Fitting a nanobody to a bacterial DUF1858 domain-containing protein

A helical surface rich in alanine poses an awkward chemical problem: methyl groups offer little to grip, and any charged neighbours are costly to strip of water. The site on this bacterial DUF1858 domain-containing protein was of that kind, with alanines and a few larger nonpolar residues lying among arginines and acidic side chains. All structures here were model-generated, and their binding effects were predicted rather than measured.

Target sequence: MSQNAPACIDSRMTVLDIVSCHRATEAVFKAWDRRAGACICCQALFDPLWQVADRYGLDLDRLVAELNAAARLPGAPERADGSGIPIDPRPREKQHGCK

Starting nanobody: EVQLVESGGGVVQPGGSLRLSCAASGFTSDILLLSWVRQAPGKGPEWVSSIISPSGAILYADSVKGRFTISRDNSKNTLYLQMNSLRPEDTALYYCARDDVNKGYIGIEVSSQGTLVTVSS

A model of the two together, with the target as the first chain:
Amino acid sequence: MSQNAPACIDSRMTVLDIVSCHRATEAVFKAWDRRAGACICCQALFDPLWQVADRYGLDLDRLVAELNAAARLPGAPERADGSGIPIDPRPREKQHGCK
Amino acid sequence: EVQLVESGGGVVQPGGSLRLSCAASGFTSDILLLSWVRQAPGKGPEWVSSIISPSGAILYADSVKGRFTISRDNSKNTLYLQMNSLRPEDTALYYCARDDVNKGYIGIEVSSQGTLVTVSS
Repeated sequence: MSQNAPACIDSRMTVLDIVSCHRATEAVFKAWDRRAGACICCQALFDPLWQVADRYGLDLDRLVAELNAAARLPGAPERADGSGIPIDPRPREKQHGCK
Repeated sequence: EVQLVESGGGVVQPGGSLRLSCAASGFTSDILLLSWVRQAPGKGPEWVSSIISPSGAILYADSVKGRFTISRDNSKNTLYLQMNSLRPEDTALYYCARDDVNKGYIGIEVSSQGTLVTVSS
């Protein structure tokens, strides 16, 4: 049986959702900026991945696979917790269910 | 089918450098992720660094950032780890791992042998 845990990240999640849950995914987006010809996190932060792929002509399946690989790495940084000043002061509910 | 063979380990003084190699043999297709993992005596495995294909995204554990550099030579199917400013706590058995998601799952294949790095005076 060669099944692994299901992918946490899917194409309906926004760039913000992804990097907030899995800080390691920022490195993936930065690497993809070269292919996009633009800073994805700067210009598409609130866009779902399918729209990002469409807008910049990216291979969506590969992008999703790379994001999930980064998110699953042991010891990869999690999203910033409450140890720093939050960018958005609004209170949050429980974390989104990437689990 | 695919085998991973590490080399380049040895004994060095603190502050020294080593370069590890991991040669992949067999057929390669769409390797998504190549990683270095280490295990110090009496401790569990610790992820060190990864490089993700095809984008080339690179990630490091906080404990090695600024000191270690991961790289890949696609023409030789070889993964490298350049280790600078080595410390005694870097002493461990180092092994490489690969993950190939073209088959619709994420799994880590790890060499069973590894290469030993000892940092001591």

Residues were numbered sequentially along each chain, without an antibody scheme. At the start, binder Leu32 and Ile52 lay against the target helix from Ala65 to Ala70, and binder Ser55 hydrogen-bonded to its Glu66. Binder Leu33, Trp47 and Leu59 gathered around target Leu73. Each candidate carried mutations in the binder and was compared with the parent sequence, meaning the best design up to that point.

With Tyr105→Ser, predicted binding stayed put. The tyrosine had only grazed target Ser2 and Asn4, and the serine found no lasting partner as the pose shifted. The ring apparently had little to lose, and the parent sequence was kept.

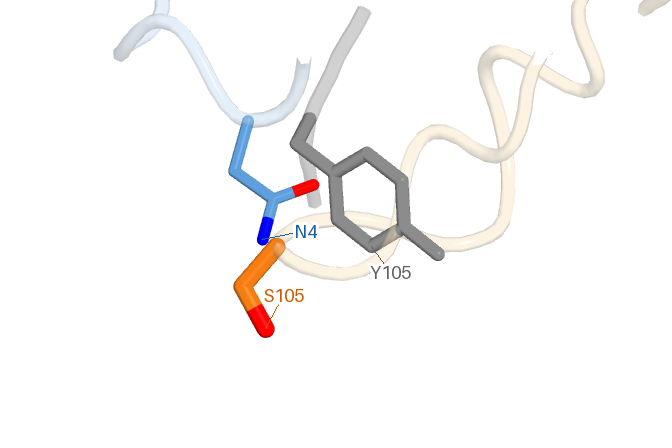
Tyr105→Ser near target Asn4, with the old binder overlaid on the new pose, the old side chain gray, the new one orange and target residues blue. Here and below, any dashes link polar atoms that lie close in one sampled model; only those that persist from model to model count as bonds in the text.

In the presence of Ser35→Tyr/Ile52→Val, modelled binding appeared diminished. Binder Ser35 had made no steady contact, while Ile52 had rested on target Glu66 and Ala70. The candidate could not be placed reliably, so contacts did not explain the loss, and neither mutation could be blamed alone.

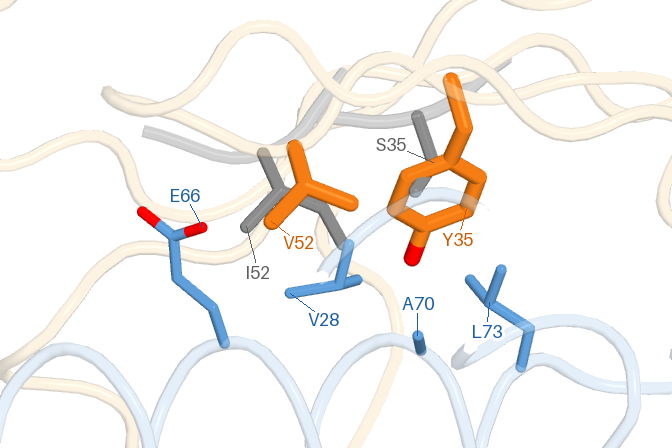
Ser35→Tyr/Ile52→Val with target Val28, Glu66, Ala70 and Leu73.

For Leu32→Phe/Leu59→Lys, the computed verdict was strongly detrimental. Binder Leu32 had covered target Ala65, Glu66 and Ala69, and binder Leu59 had covered target Ala24, Ala27 and Leu73. No trustworthy pose emerged afterwards. A charge on a nonpolar patch, an oversized ring or both could have been responsible.

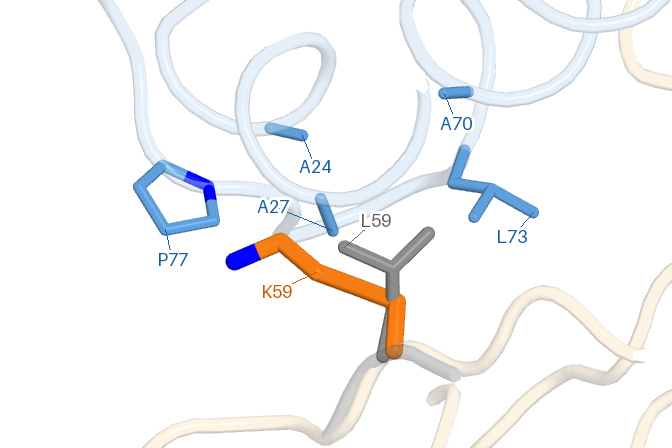
Leu59→Lys, overlaid on the earlier pose, with target Ala24, Ala27, Ala70 and Leu73.

The predicted call on Pro54→Glu was that it did essentially nothing to binding. Where proline had brushed the surface, glutamate made a backbone hydrogen bond with target Arg35 and leaned on target Arg62. The pose moved, adding contacts elsewhere but separating binder Ile52 from target Ala70, so gains and losses may have cancelled.

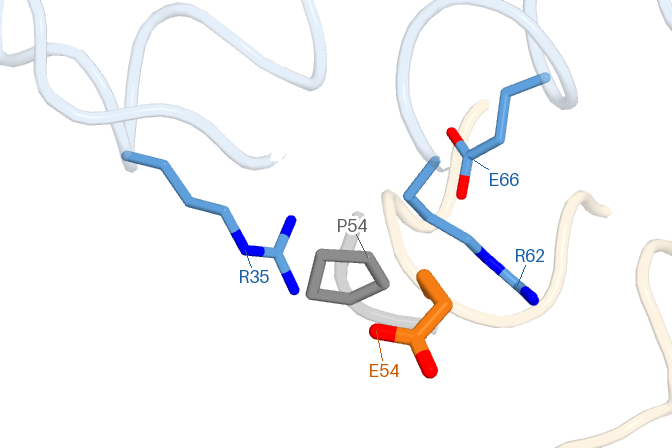
Pro54→Glu with target Arg35, Arg62 and Glu66.

Once Ile52→Met was made, the modelled interaction was strengthened. Methionine kept isoleucine's contacts with target Glu66 and Ala70 and also reached Val28 and Ala69. Its longer, unbranched chain probably followed the shallow surface more closely. In the adjusted pose, binder Pro54 met target Trp32 and binder Val101 met target Arg62. This candidate became the parent sequence.

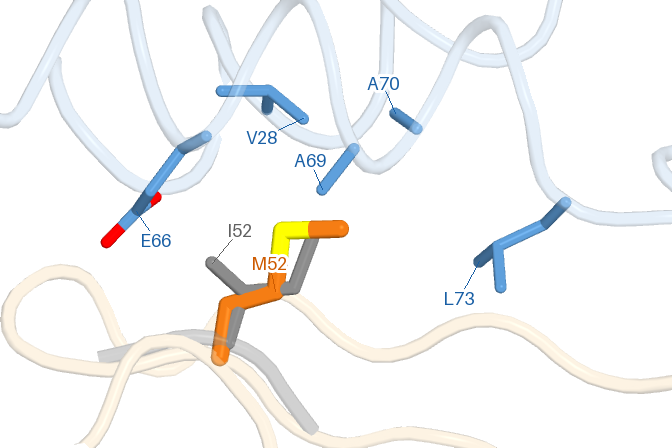
Ile52→Met with target Val28, Glu66, Ala69 and Ala70, the old binder overlaid on the new pose.

Expected affinity after Leu32→Lys was reduced. Leucine's packing on target Ala65, Glu66 and Ala69 gave way to a positive charge near target Arg62, and the newly gained contacts of binder Pro54 and Val101 disappeared. Repulsion plausibly compounded the lost packing.

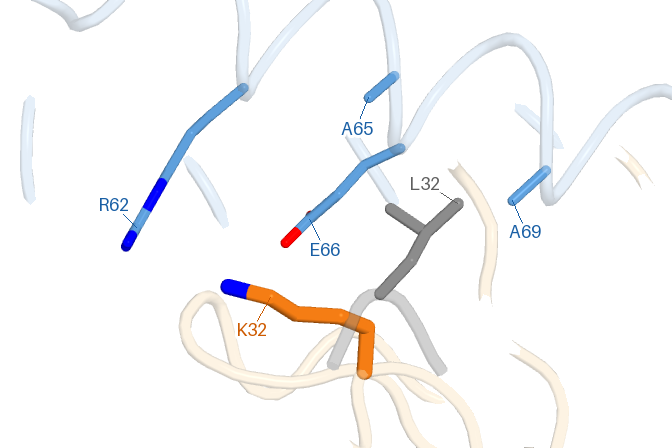
Leu32→Lys with target Arg62, Ala65, Glu66 and Ala69.

With Ser29→Trp, predicted binding held level. Serine had skimmed target Arg62, and tryptophan settled against nothing on the target. A large nonpolar side chain generally helps only if it has a surface to cover.

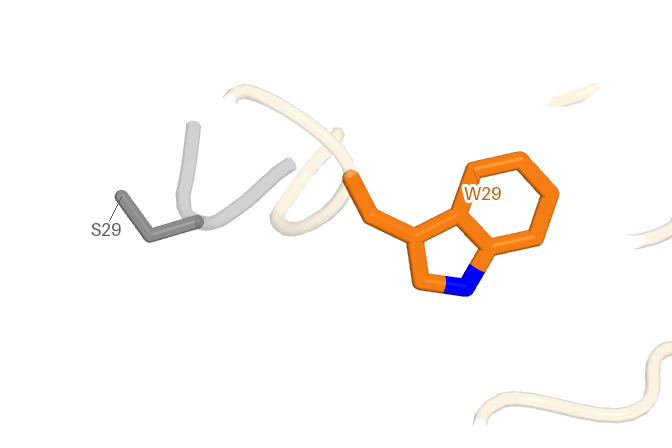
Ser29→Trp, the old binder overlaid on the new pose, with no target residue near enough to draw.

In the presence of Leu33→Met/Tyr105→Val, computed binding appeared enhanced. Binder Leu33, by now only loosely touching target Ala69 and Leu73, gave way to a methionine that packed against both. Binder Val105 lay on target Ala5 and Arg72, whereas tyrosine had merely brushed target Arg92. Closer packing at either position could have supplied the gain, and both mutations entered the parent sequence.

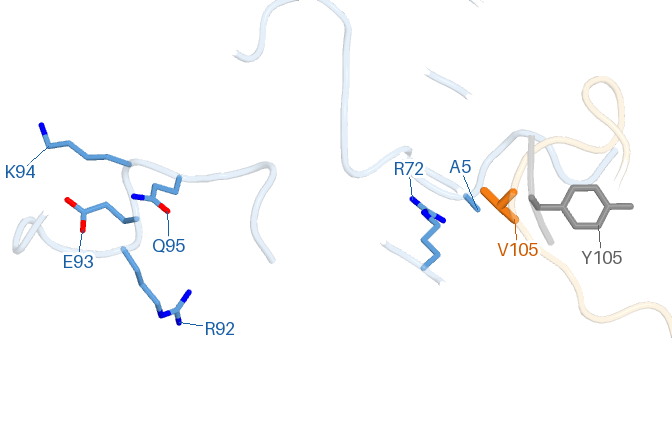
Tyr105→Val with target residues including Ala5, Arg72 and Arg92.

The Leu59→Val candidate was predicted to be inconsequential. The shorter side chain held target Ala24 and Leu73 but let go of Ala70, while a shift brought binder Ser50 against target Leu73. The patch seemed to tolerate a smaller nonpolar residue, though leucine was retained.

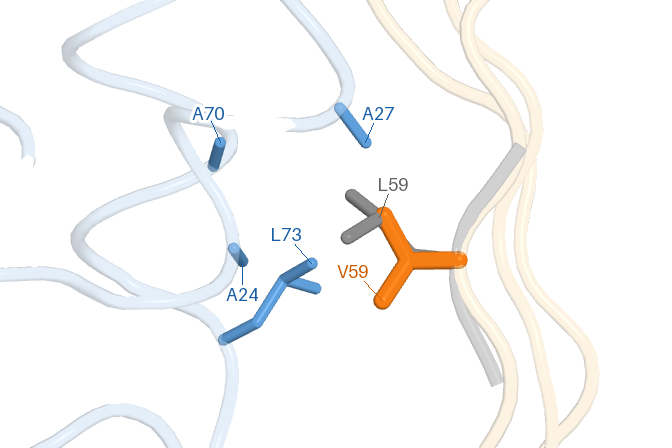
Leu59→Val with target Ala24, Ala27, Ala70 and Leu73.

For Val105→Ala, the predicted call was no real effect. Packing on target Ala5 and Arg72 was exchanged for a backbone hydrogen bond with target Asn4. Valine stayed in the parent sequence, but its dispensability hinted, without proof, that binder Met33 had mattered more in the earlier pair.

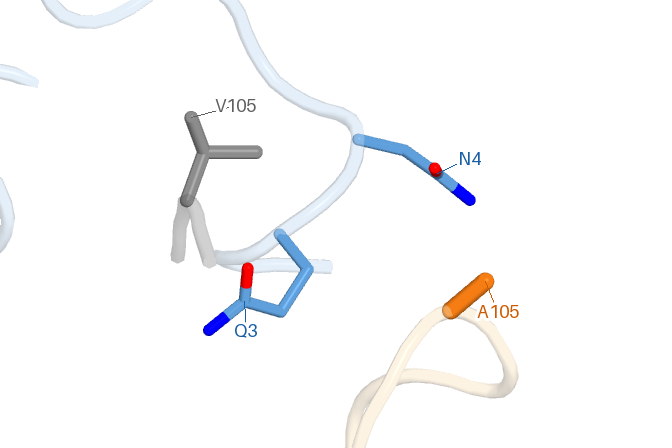
Val105→Ala with target Gln3 and Asn4, the old binder overlaid on the new pose.

Once Ser55→Gly was made, the modelled interaction was undermined. Serine had packed on target Ala31 and Trp32, made backbone hydrogen bonds with target Arg34 and Glu66, and offered its hydroxyl to that glutamate. Glycine kept only glancing contacts, and neighbouring binder Pro54 lost its packing too. The serine probably anchored the loop.

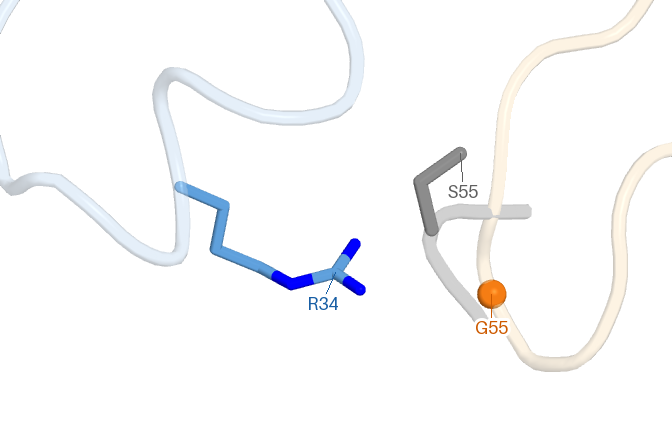
Ser55→Gly with target Arg34, the old binder overlaid on the new pose.

Predicted affinity after Ser55→Thr/Ile106→Met was sharply reduced. Threonine retained the packing and the side-chain bond to target Glu66, but the backbone bonds with target Arg34 and Glu66 vanished. Binder position 106 traded a faint touch on target Arg72 for one on Asn4. Threonine's extra methyl may have displaced the loop, although it was never tested alone.

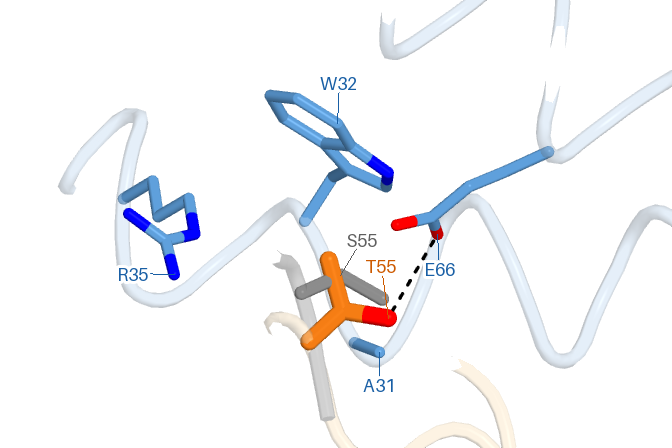
Ser55→Thr with target Ala31, Trp32, Arg35 and Glu66.

With Leu32→Gln, computed binding went down steeply. Leucine had sat on target Ala65 and Glu66, whereas glutamine held no stable contact, and binder Ile31 and Ser53 lost backbone bonds with target Arg62. Since neutral glutamine suffered as well as lysine, lost nonpolar packing seemed the likely common cause.

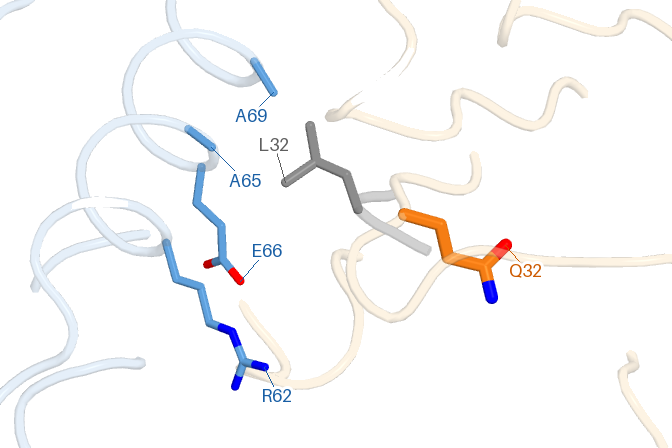
Leu32→Gln with target Arg62, Ala65, Glu66 and Ala69.

In the presence of Val101→Ile, predicted binding appeared unaffected. Isoleucine added target Ala65 to valine's contact with target Arg62. Binder Ile31 and Ser53 again lost their backbone bonds with that arginine, perhaps offsetting the extra packing.

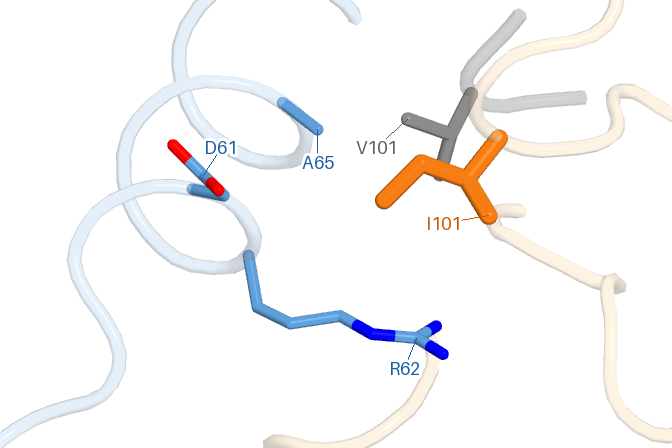
Val101→Ile with target Asp61, Arg62 and Ala65, the old binder overlaid on the new pose.

For Pro54→Tyr, the computed verdict was beneficial. Tyrosine preserved proline's packing on target Trp32, Arg35 and Arg62 and its backbone bond with Arg35. It added another hydrogen bond to that arginine and a backbone bond with target Glu66. Unlike proline, tyrosine has a backbone NH to donate, and its broad ring may have suited these neighbours better than glutamate had. Despite the loss of backbone bonds with target Arg62, this candidate became the parent sequence.

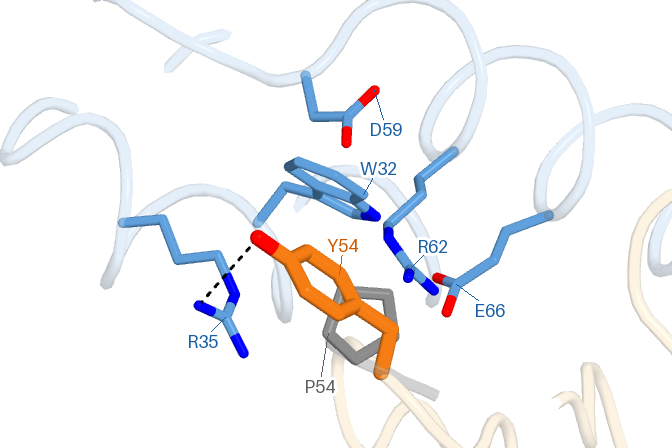
Pro54→Tyr with target Trp32, Arg35, Asp59, Arg62 and Glu66.

The predicted call on Val101→Trp was that it left binding much the same. Valine had no persistent contact in the new parent sequence, and tryptophan reached target Arg62 and Ala65. The contacts did not explain why this earned nothing.

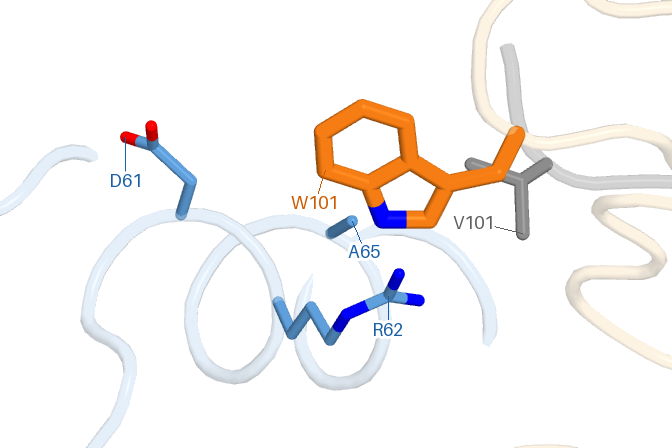
Val101→Trp with target Asp61, Arg62 and Ala65.

Once Gly107→Thr/Ile108→Pro was made, the modelled interaction was preserved as in the parent sequence. Neither binder position engaged the target steadily before or after, which probably explained the tolerance.

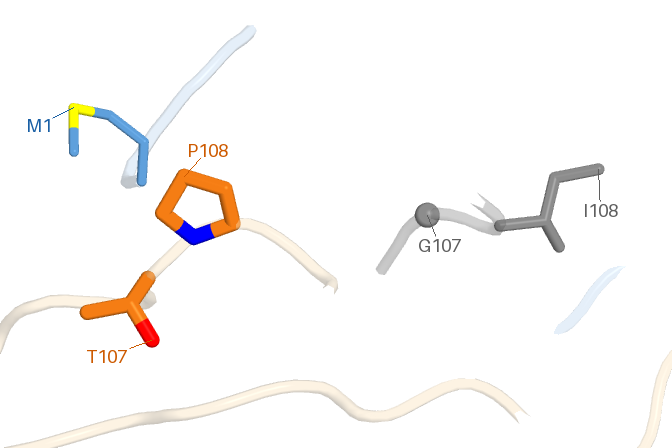
Gly107→Thr/Ile108→Pro with target Met1, the old binder overlaid on the new pose.

Expected affinity after Ile106→Tyr/Gly107→Ser was essentially unchanged. Tyrosine rested on target Arg72, which isoleucine had only skimmed, and serine brushed target Gln3 where glycine had lacked a partner. These contacts were apparently too peripheral to matter.

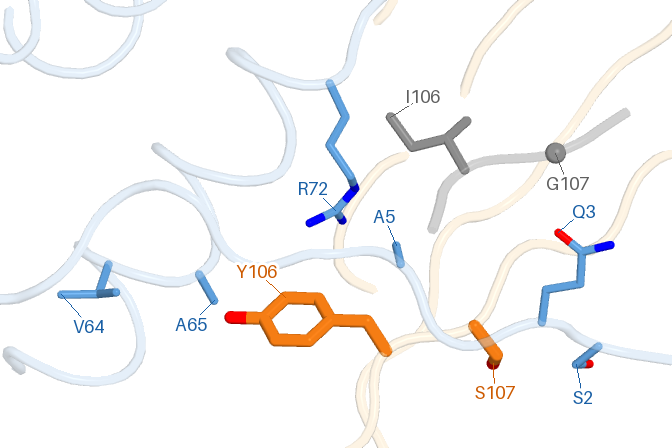
Ile106→Tyr/Gly107→Ser with target Gln3, Ala5 and Arg72, the old binder overlaid on the new pose.

With Met52→His/Ser53→Lys, predicted binding fell a long way. Methionine had covered target Glu66, Ala69 and Ala70, and serine had lightly touched that glutamate. No dependable pose remained to inspect. A polar ring over the alanines or a positive charge near the target's arginines could have done the damage.

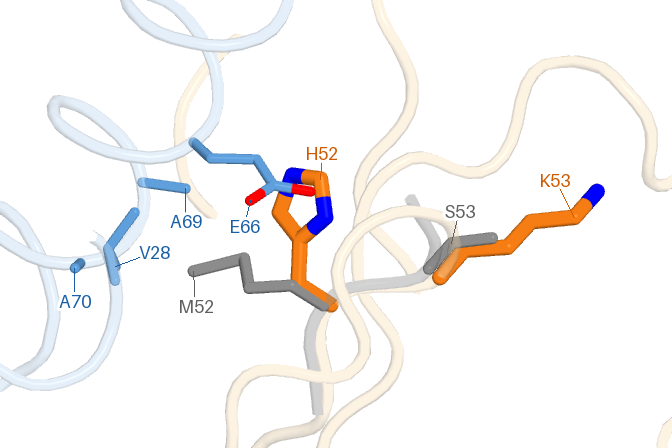
Met52→His/Ser53→Lys, overlaid on the earlier pose, with target Val28, Glu66, Ala69 and Ala70.

The best design therefore carried Leu33→Met/Ile52→Met/Pro54→Tyr/Tyr105→Val. It was predicted to bind far better than the starting nanobody, with a confidently modelled interface.

Final nanobody: EVQLVESGGGVVQPGGSLRLSCAASGFTSDILMLSWVRQAPGKGPEWVSSIMSYSGAILYADSVKGRFTISRDNSKNTLYLQMNSLRPEDTALYYCARDDVNKGVIGIEVSSQGTLVTVSS

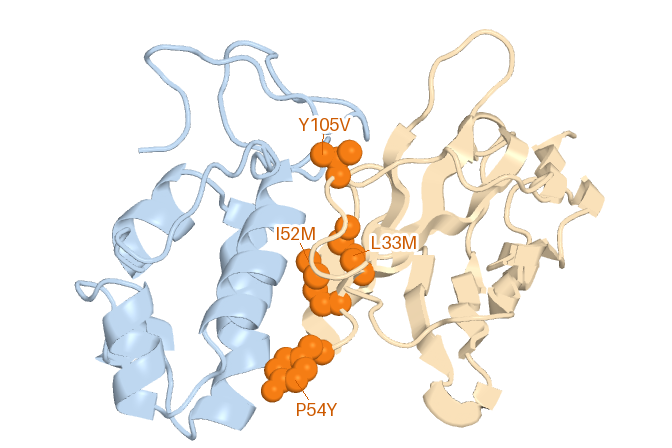
The whole final complex, with the target pale blue, the binder pale orange and side chains that differ from the start as orange spheres.

Overall, the predictions favored flexible nonpolar side chains over the target's alanine-rich helices. Binder Leu32 and Met52 covered the target stretch from Ala65 to Ala70, while binder Met33, Trp47 and Leu59 surrounded target Leu73, with valine also tolerated at position 59. At the polar edge, they favored binder Tyr54, which combined packing on target Trp32, Arg35 and Arg62 with hydrogen bonding, and a small Ser55 bonded to target Glu66. Binder Ala57 on target Val28 and a salt bridge from binder Asp99 to target Arg72 completed the interface, though these positions, like Trp47, were never varied.

Added bulk at binder positions 29, 101 and 106 brought no predicted gain. The changes to avoid, on these predictions, were polar or charged residues at position 32 and removal of the serine at 55. On the weaker evidence of paired mutations, the same caution applied to threonine at 55, valine or histidine at 52, phenylalanine at 32, tyrosine at 35 and lysine at 53 or 59.